Mutating a minibinder against an ABM domain-containing protein

The target was an ABM domain-containing protein.

Target sequence: MIIRIWEAQVAPQRADAFCARLAASVLPGLDAWDGFLGGELLRACSDGDHRVRMITRWRDEEALRAYAGPMWRIRPVWSEGELHELEHPPTVAHFHSLSRREREAARPAAAG

Starting binder sequence: SIDREKVRKGNEKNIAFVKKNKDVKDPKVEYVLSLIEGGIRFLDNLSEDDLKEYLKYLLKKAKDIGAEDEVKKNLEQ

Backbone model:
């Protein structure tokens, strides 16, 4: 399993609309790609920090190559129109998933 | 077949050329630099066909910043 982290810095006046489009259209659209295992859209917490990340999980290199092309290690998926919304070109980084832990919900207290 | 060491050395020259001669604050220039750096770092991970596609794409994006001729020249030397 490969984790792909896509990151962009969005122009402040466009950030809300850009994030809404990613959440409503781009991220859900990844469900159509064979080998896509899930993702999460993130926005920086600090005021004045307009970084946006899309973290996606992929079965293997073949799945990523089908989605992002033969240069998947180097090239983010983006359009020329998107560049006008960004202060810098997007970047990509990739990681093997070594360990993943979900905290189980706390058990209900015993009745009584 | 493509001489990979020639590509690596050419792209080292291309980094220097672009940083010296282009506005590194321009997002299109930053993108070309990231392609060059990625091509150096991941050169050995590309098949022959993928390397051909990479070189074609790099020249296309270098044209967007007015650097196609020099980038191509450095890759051919």

All structures and binding outcomes described here were computed predictions, and none was measured in an experiment.

Round 1. Y31->R and N45->T, both in helix 2 of the binder, made the modelled interaction weaker than that of the starting design. The start therefore remained the template, the best design so far and the basis for the next round. An aromatic ring had become a flexible positive side chain, and an amide a branched hydroxyl. Neither design could be placed reliably on the target, so no contacts explained the result.

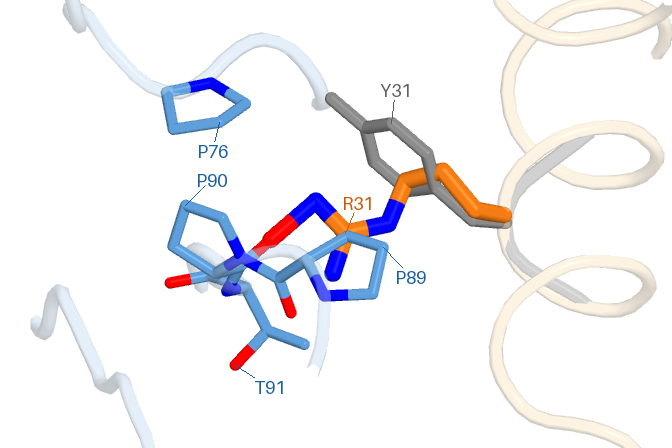
Binder mutation Y31->R with target P76, P89, P90 and T91, the old binder overlaid on the new pose; in close-ups the old side chain is gray, the new one orange and target residues blue. Dashes in these pictures mark polar contacts in a single prediction; the text goes by what most predictions agree on, which may be fewer bonds.

Round 2. With D50->E and Y54->R in binder helix 3, the predicted interaction got weaker. The first mutation lengthened an acid by one carbon, and the second exchanged an aromatic ring for a positive charge. The binder's placement was uncertain before and after, and the effects of the two mutations could not be separated.

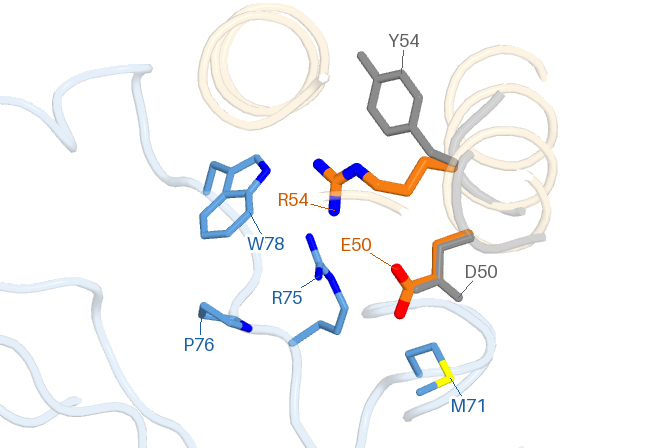
Binder mutations D50->E and Y54->R with target M71, R75, P76 and W78, the old binder superimposed on the new pose.

Round 3. F42->M in binder helix 2 weakened the modelled interaction. Methionine kept the position hydrophobic but replaced a flat, rigid ring with a flexible chain. Hydrophobic character alone may have been insufficient here, although neither design gave a dependable complex in which to check this.

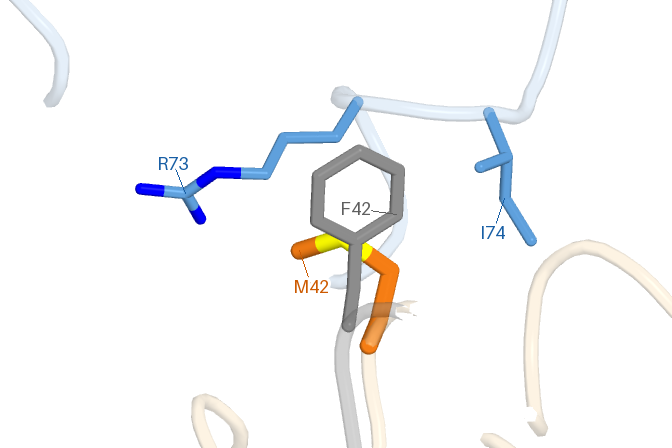
Binder mutation F42->M with target R73 and I74.

Round 4. Y54->W in binder helix 3 gave a weaker predicted interaction. The side chain stayed aromatic, but it grew a second ring and lost its hydroxyl. Either change could have mattered, and with the binding geometry unresolved, no contact favored one explanation.

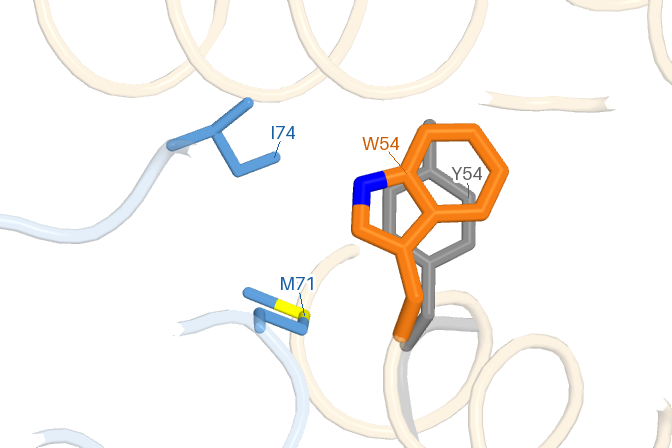
Binder mutation Y54->W with target M71 and I74.

Round 5. After L35->A in binder helix 2, the computed interaction was weaker. Alanine suits a helix but offers much less nonpolar surface than leucine. The mutation may have removed packing within the binder or against the target; the models were too uncertain to tell.

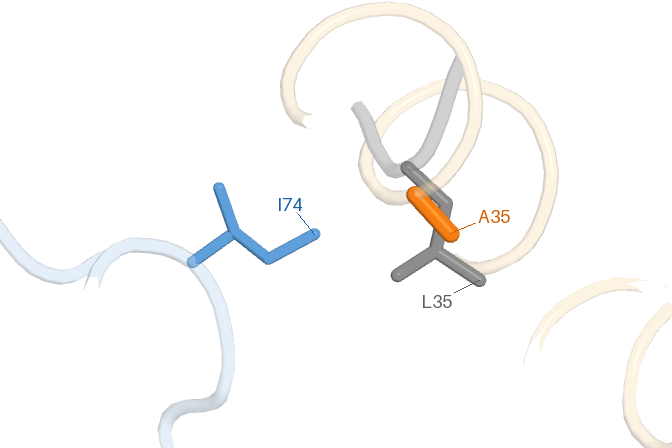
Binder mutation L35->A with target I74.

Round 6. E30->D and Y31->R, neighbors in binder helix 2, together weakened the modelled interaction. The acid became shorter, and the ring beside it gave way to a positive side chain. Arginine at binder position 31 had now appeared in two unfavorable pairs, but never alone, and again there were no trustworthy contacts to compare.

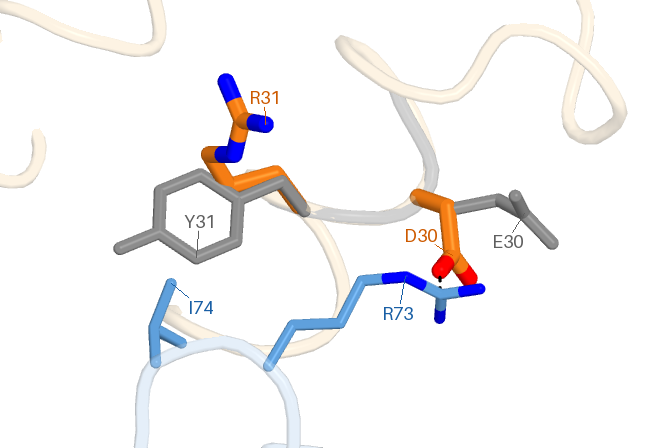
Binder mutations E30->D and Y31->R with target R73 and I74, the old binder overlaid on the new pose.

Round 7. E30->D alone in the binder also made the predicted interaction weaker. Since the charge was unchanged, the cost may have come from aspartate's shorter reach or its lower tendency to form a helix. This inference rested on chemistry, because the binder still had no well-defined position on the target.

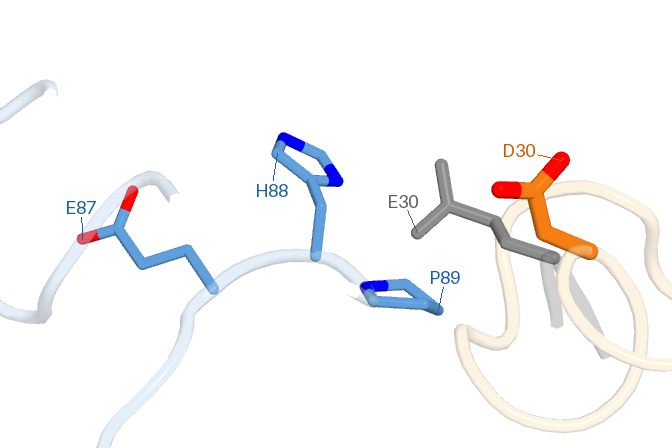
Binder mutation E30->D with target E87, H88 and P89.

Round 8. F42->L in binder helix 2 left the modelled interaction weaker than the template's. No reliable contacts were available for either design. Branched leucine had now fallen short as unbranched methionine had, suggesting that the size or flat face of phenylalanine mattered at this position.

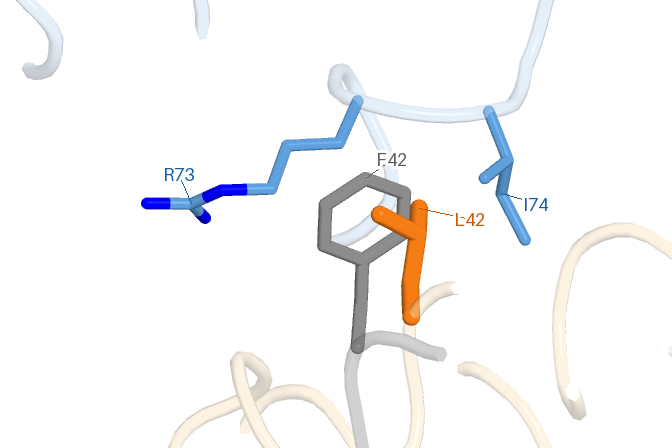
Binder mutation F42->L with target R73 and I74.

Round 9. Y31->L in binder helix 2 was combined with Y57->F in helix 3, and the computed interaction weakened. Both positions lost a hydroxyl, and position 31 also lost its ring. Making the pair more hydrophobic did not help, but the uncertain complexes could not show which mutation carried the cost.

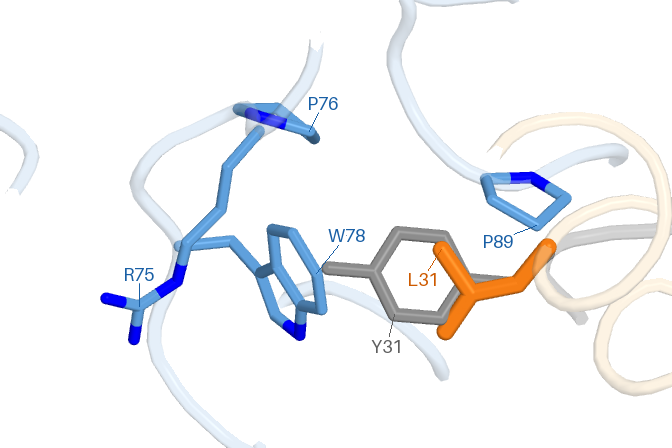
Binder mutation Y31->L with target R75, P76, W78 and P89.

Round 10. D50->K in binder helix 3 produced a weaker modelled interaction. A short negative side chain had become a long positive one, which could be unfavorable near a basic patch of the target. That remained conjecture in this round, as neither binder was docked with any certainty.

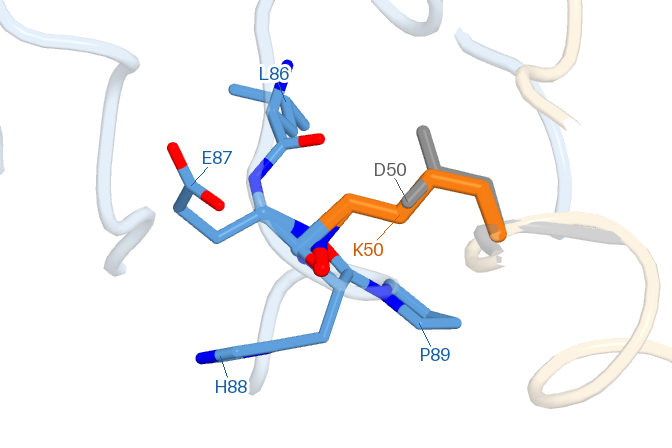
Binder mutation D50->K with target L86, E87, H88 and P89, the old binder superimposed on the new pose.

Round 11. With Y57->A in binder helix 3, the predicted interaction grew weaker. Cutting tyrosine back to a methyl group removed both a broad packing surface and a hydrogen-bonding group. Their loss was a plausible cause, though the models identified no dependable partner for either.

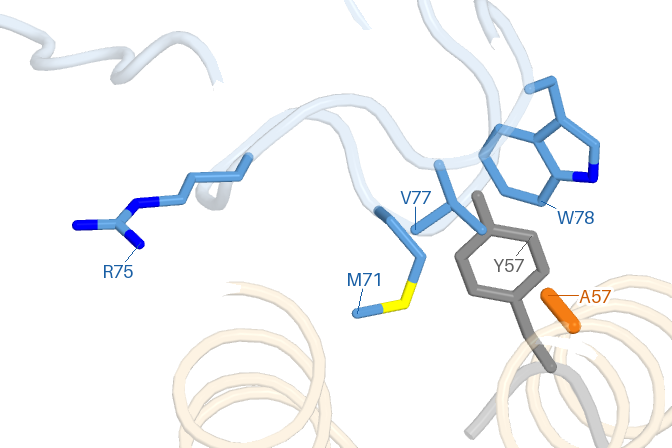
Binder mutation Y57->A with target M71, R75, V77 and W78.

Round 12. E30->H in binder helix 2 weakened the computed interaction. Histidine replaced a flexible acid with a mostly neutral ring. Taken with round 7, this suggested that both the length and the charge of glutamate were useful, although the interface itself remained unresolved.

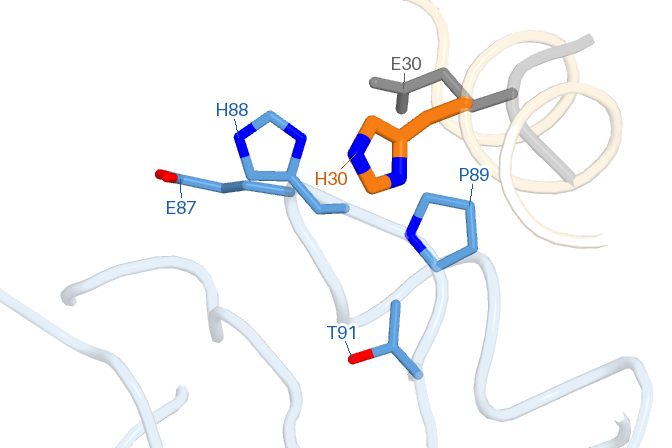
Binder mutation E30->H with target E87, H88, P89 and T91.

Round 13. Y31->K and F42->W, both in binder helix 2, led to a weaker modelled interaction. One aromatic side chain became a positive one while the other was enlarged. Without a credible placement or either mutation tested singly, the loss could not be assigned. The starting design was still the template.

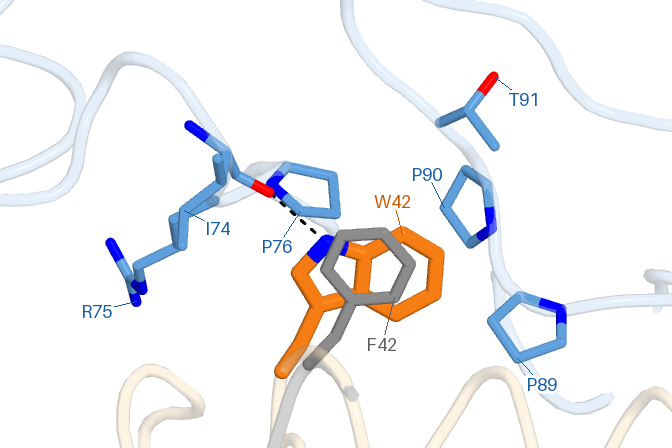
Binder mutation F42->W with target I74, R75, P76, P89, P90 and T91, the old binder overlaid on the new pose.

Round 14. P27->K in binder helix 2 made the modelled interaction much stronger. The proline design had lacked a reliable placement, whereas the lysine design took up a well-defined one. Binder K27 hydrogen-bonded to the backbone of target L83 and L86 and lay against target L83, E87 and H88, where a helix gave way to a loop. Backbone carbonyls are often exposed at the end of a helix, and lysine can donate hydrogen bonds to them while its carbon chain rests on nearby residues. Removing proline may also have eased a constraint on the binder's helix, and the round did not distinguish these effects. The K27 design became the template.

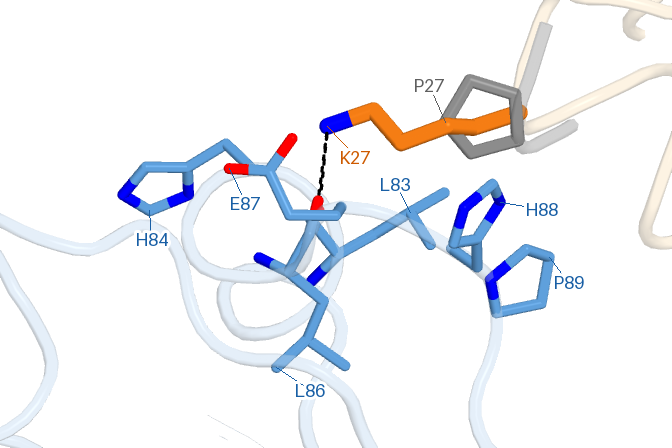
Binder mutation P27->K with target L83, H84, L86, E87, H88 and P89.

Round 15. E53->R in binder helix 3 made the predicted interaction much weaker. In the template, binder E53 had rested against P70 in a target loop; with arginine, the binder could no longer be placed reliably. This part of the target included R65, R73 and R75, so swapping a negative charge for a bulkier positive one may have introduced repulsion or crowding. The template kept E53.

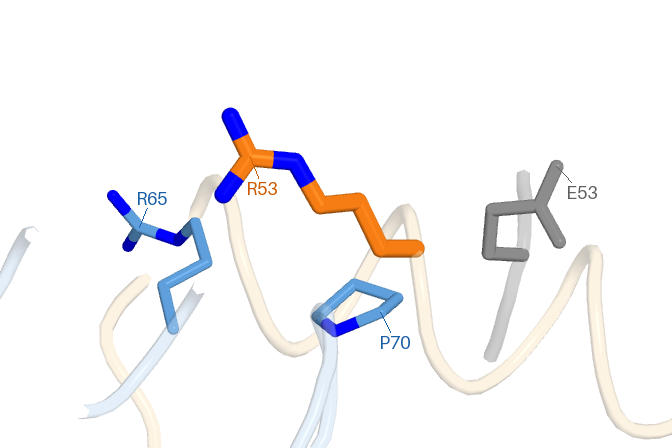
Binder mutation E53->R with target R65 and P70.

Round 16. When N45->K in binder helix 2 accompanied E53->R, the modelled interaction was again much weaker than the template's. Binder K45 touched target R73, as N45 had, and binder R53 touched target P70, as E53 had. The packing partners therefore did not explain the drop. Added positive charge facing an arginine-rich surface was a plausible cause, but E53->R had caused a large loss by itself, so the share due to N45->K was unknown. Neither mutation was kept.

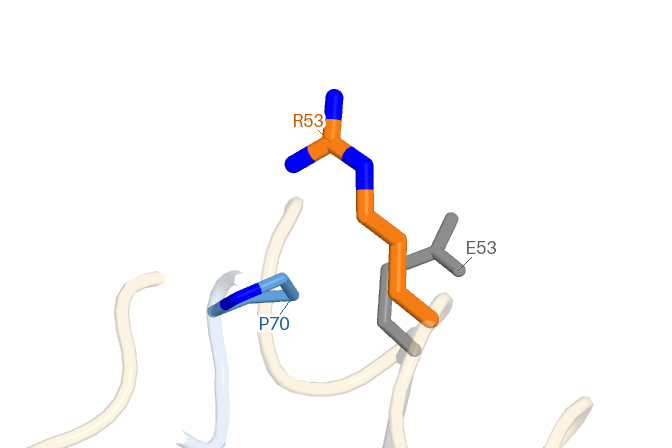
Binder mutation E53->R with target P70.

Round 17. N45->E in binder helix 2 strengthened the predicted interaction. Neutral N45 had only rested against target R73, while E45 kept that contact and added a salt bridge to the same arginine. Glutamate's negative charge and extra reach probably accounted for the gain. E45 was carried forward with K27 in the new template.

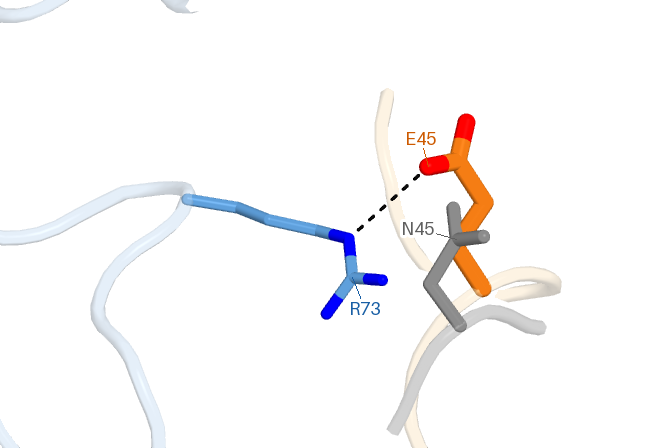
Binder mutation N45->E with target R73.

Round 18. E45->K reversed the charge at that binder position, and the computed interaction got weaker. Lysine still lay against target R73, but the salt bridge was gone and two positive side chains now met. Elsewhere, binder Y31 lost its contact with target P76, and binder D64 was no longer close to the similarly charged target E80. Any relief from separating those acids was apparently outweighed. The result supported a preference for an acid opposite target R73, and E45 stayed in the template.

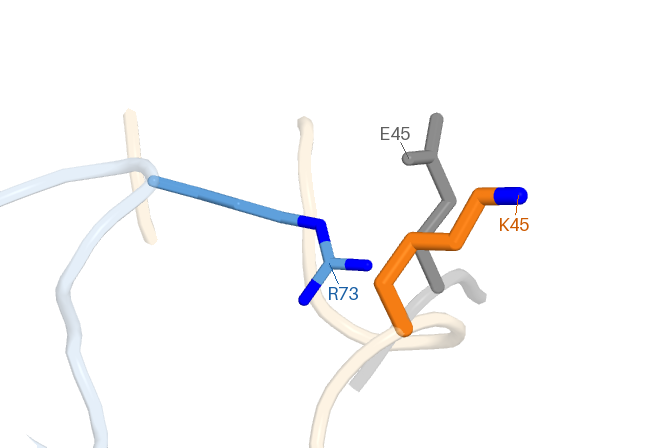
Binder mutation E45->K with target R73.

Round 19. With K28->E and S34->Q in binder helix 2, the modelled interaction got stronger. Binder S34 had made no consistent contact with the target, whereas the longer Q34 hydrogen-bonded to the backbone of target P90. Binder K28 had packed against target L83, which E28 only grazed. Elsewhere, binder K61 lost its salt bridge to target E80, and binder D64 ceased to sit near that same acid, removing an attraction and a likely repulsion together. The new hydrogen bond offered a reasonable explanation, but neither mutation was tested alone, so the gain belonged to the pair. Both were kept.

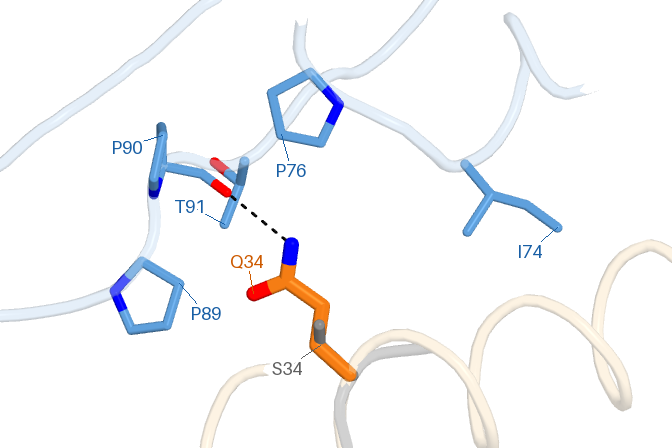
Binder mutation S34->Q with target I74, P76, P89, P90 and T91.

The best design overall came from round 19 and carried P27->K, K28->E, S34->Q and N45->E. Its modelled interaction was much stronger than that of the starting design, and its interface was predicted with confidence.

Final binder sequence: SIDREKVRKGNEKNIAFVKKNKDVKDKEVEYVLQLIEGGIRFLDELSEDDLKEYLKYLLKKAKDIGAEDEVKKNLEQ

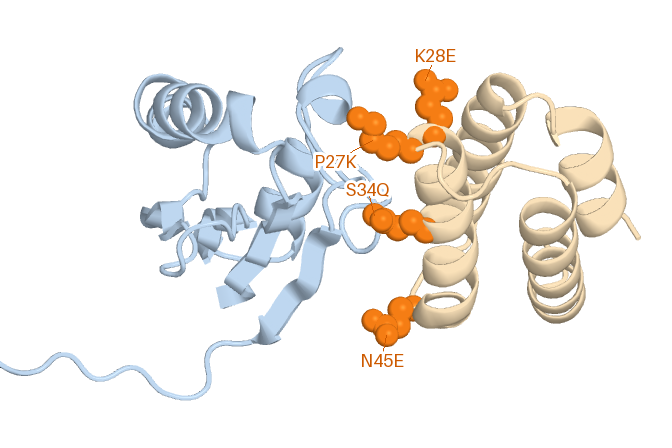
The whole final complex, with the target in pale blue, the binder in pale orange and side chains that differ from the start as orange spheres.

Along target residues 83 to 90, the predictions favored long polar side chains able to reach hydrogen-bonding partners. Lysine at binder position 27 gave the one large gain, and in the final complex it bonded to the backbone of target L83 and L86. Binder E30 hydrogen-bonded to target H88 and lay against H88 and P89. Binder Q34 reached the backbone of target P90, though its benefit was seen only together with binder E28.

Across the target's nonpolar loop residues, the predictions favored keeping the binder's original aromatic side chains. Binder Y31 covered target P76, W78 and P89, and binder F42 met target R73 and I74. Binder Y54 rested on target M71 and I74, while binder Y57 packed against target M71 and R75 and hydrogen-bonded to the latter. These contacts offered possible reasons for the early losses, with the caution that those mutations were made before the binder had a reliable placement and that Y31 was never changed alone.

Near the target's arginines, the predictions favored acids: binder E45 paired with target R73, binder D50 paired with target R65, and binder E53 lay against target P70. They disfavored positive charge at these three positions, as well as shortening or replacing binder E30, trimming binder L35 or Y57 to alanine, exchanging binder F42 for an aliphatic side chain, and enlarging binder Y54. The binder they favored combined a lysine reaching the target's backbone, closely fitted aromatic rings on its loops, and negative charge facing R65 and R73 of the target.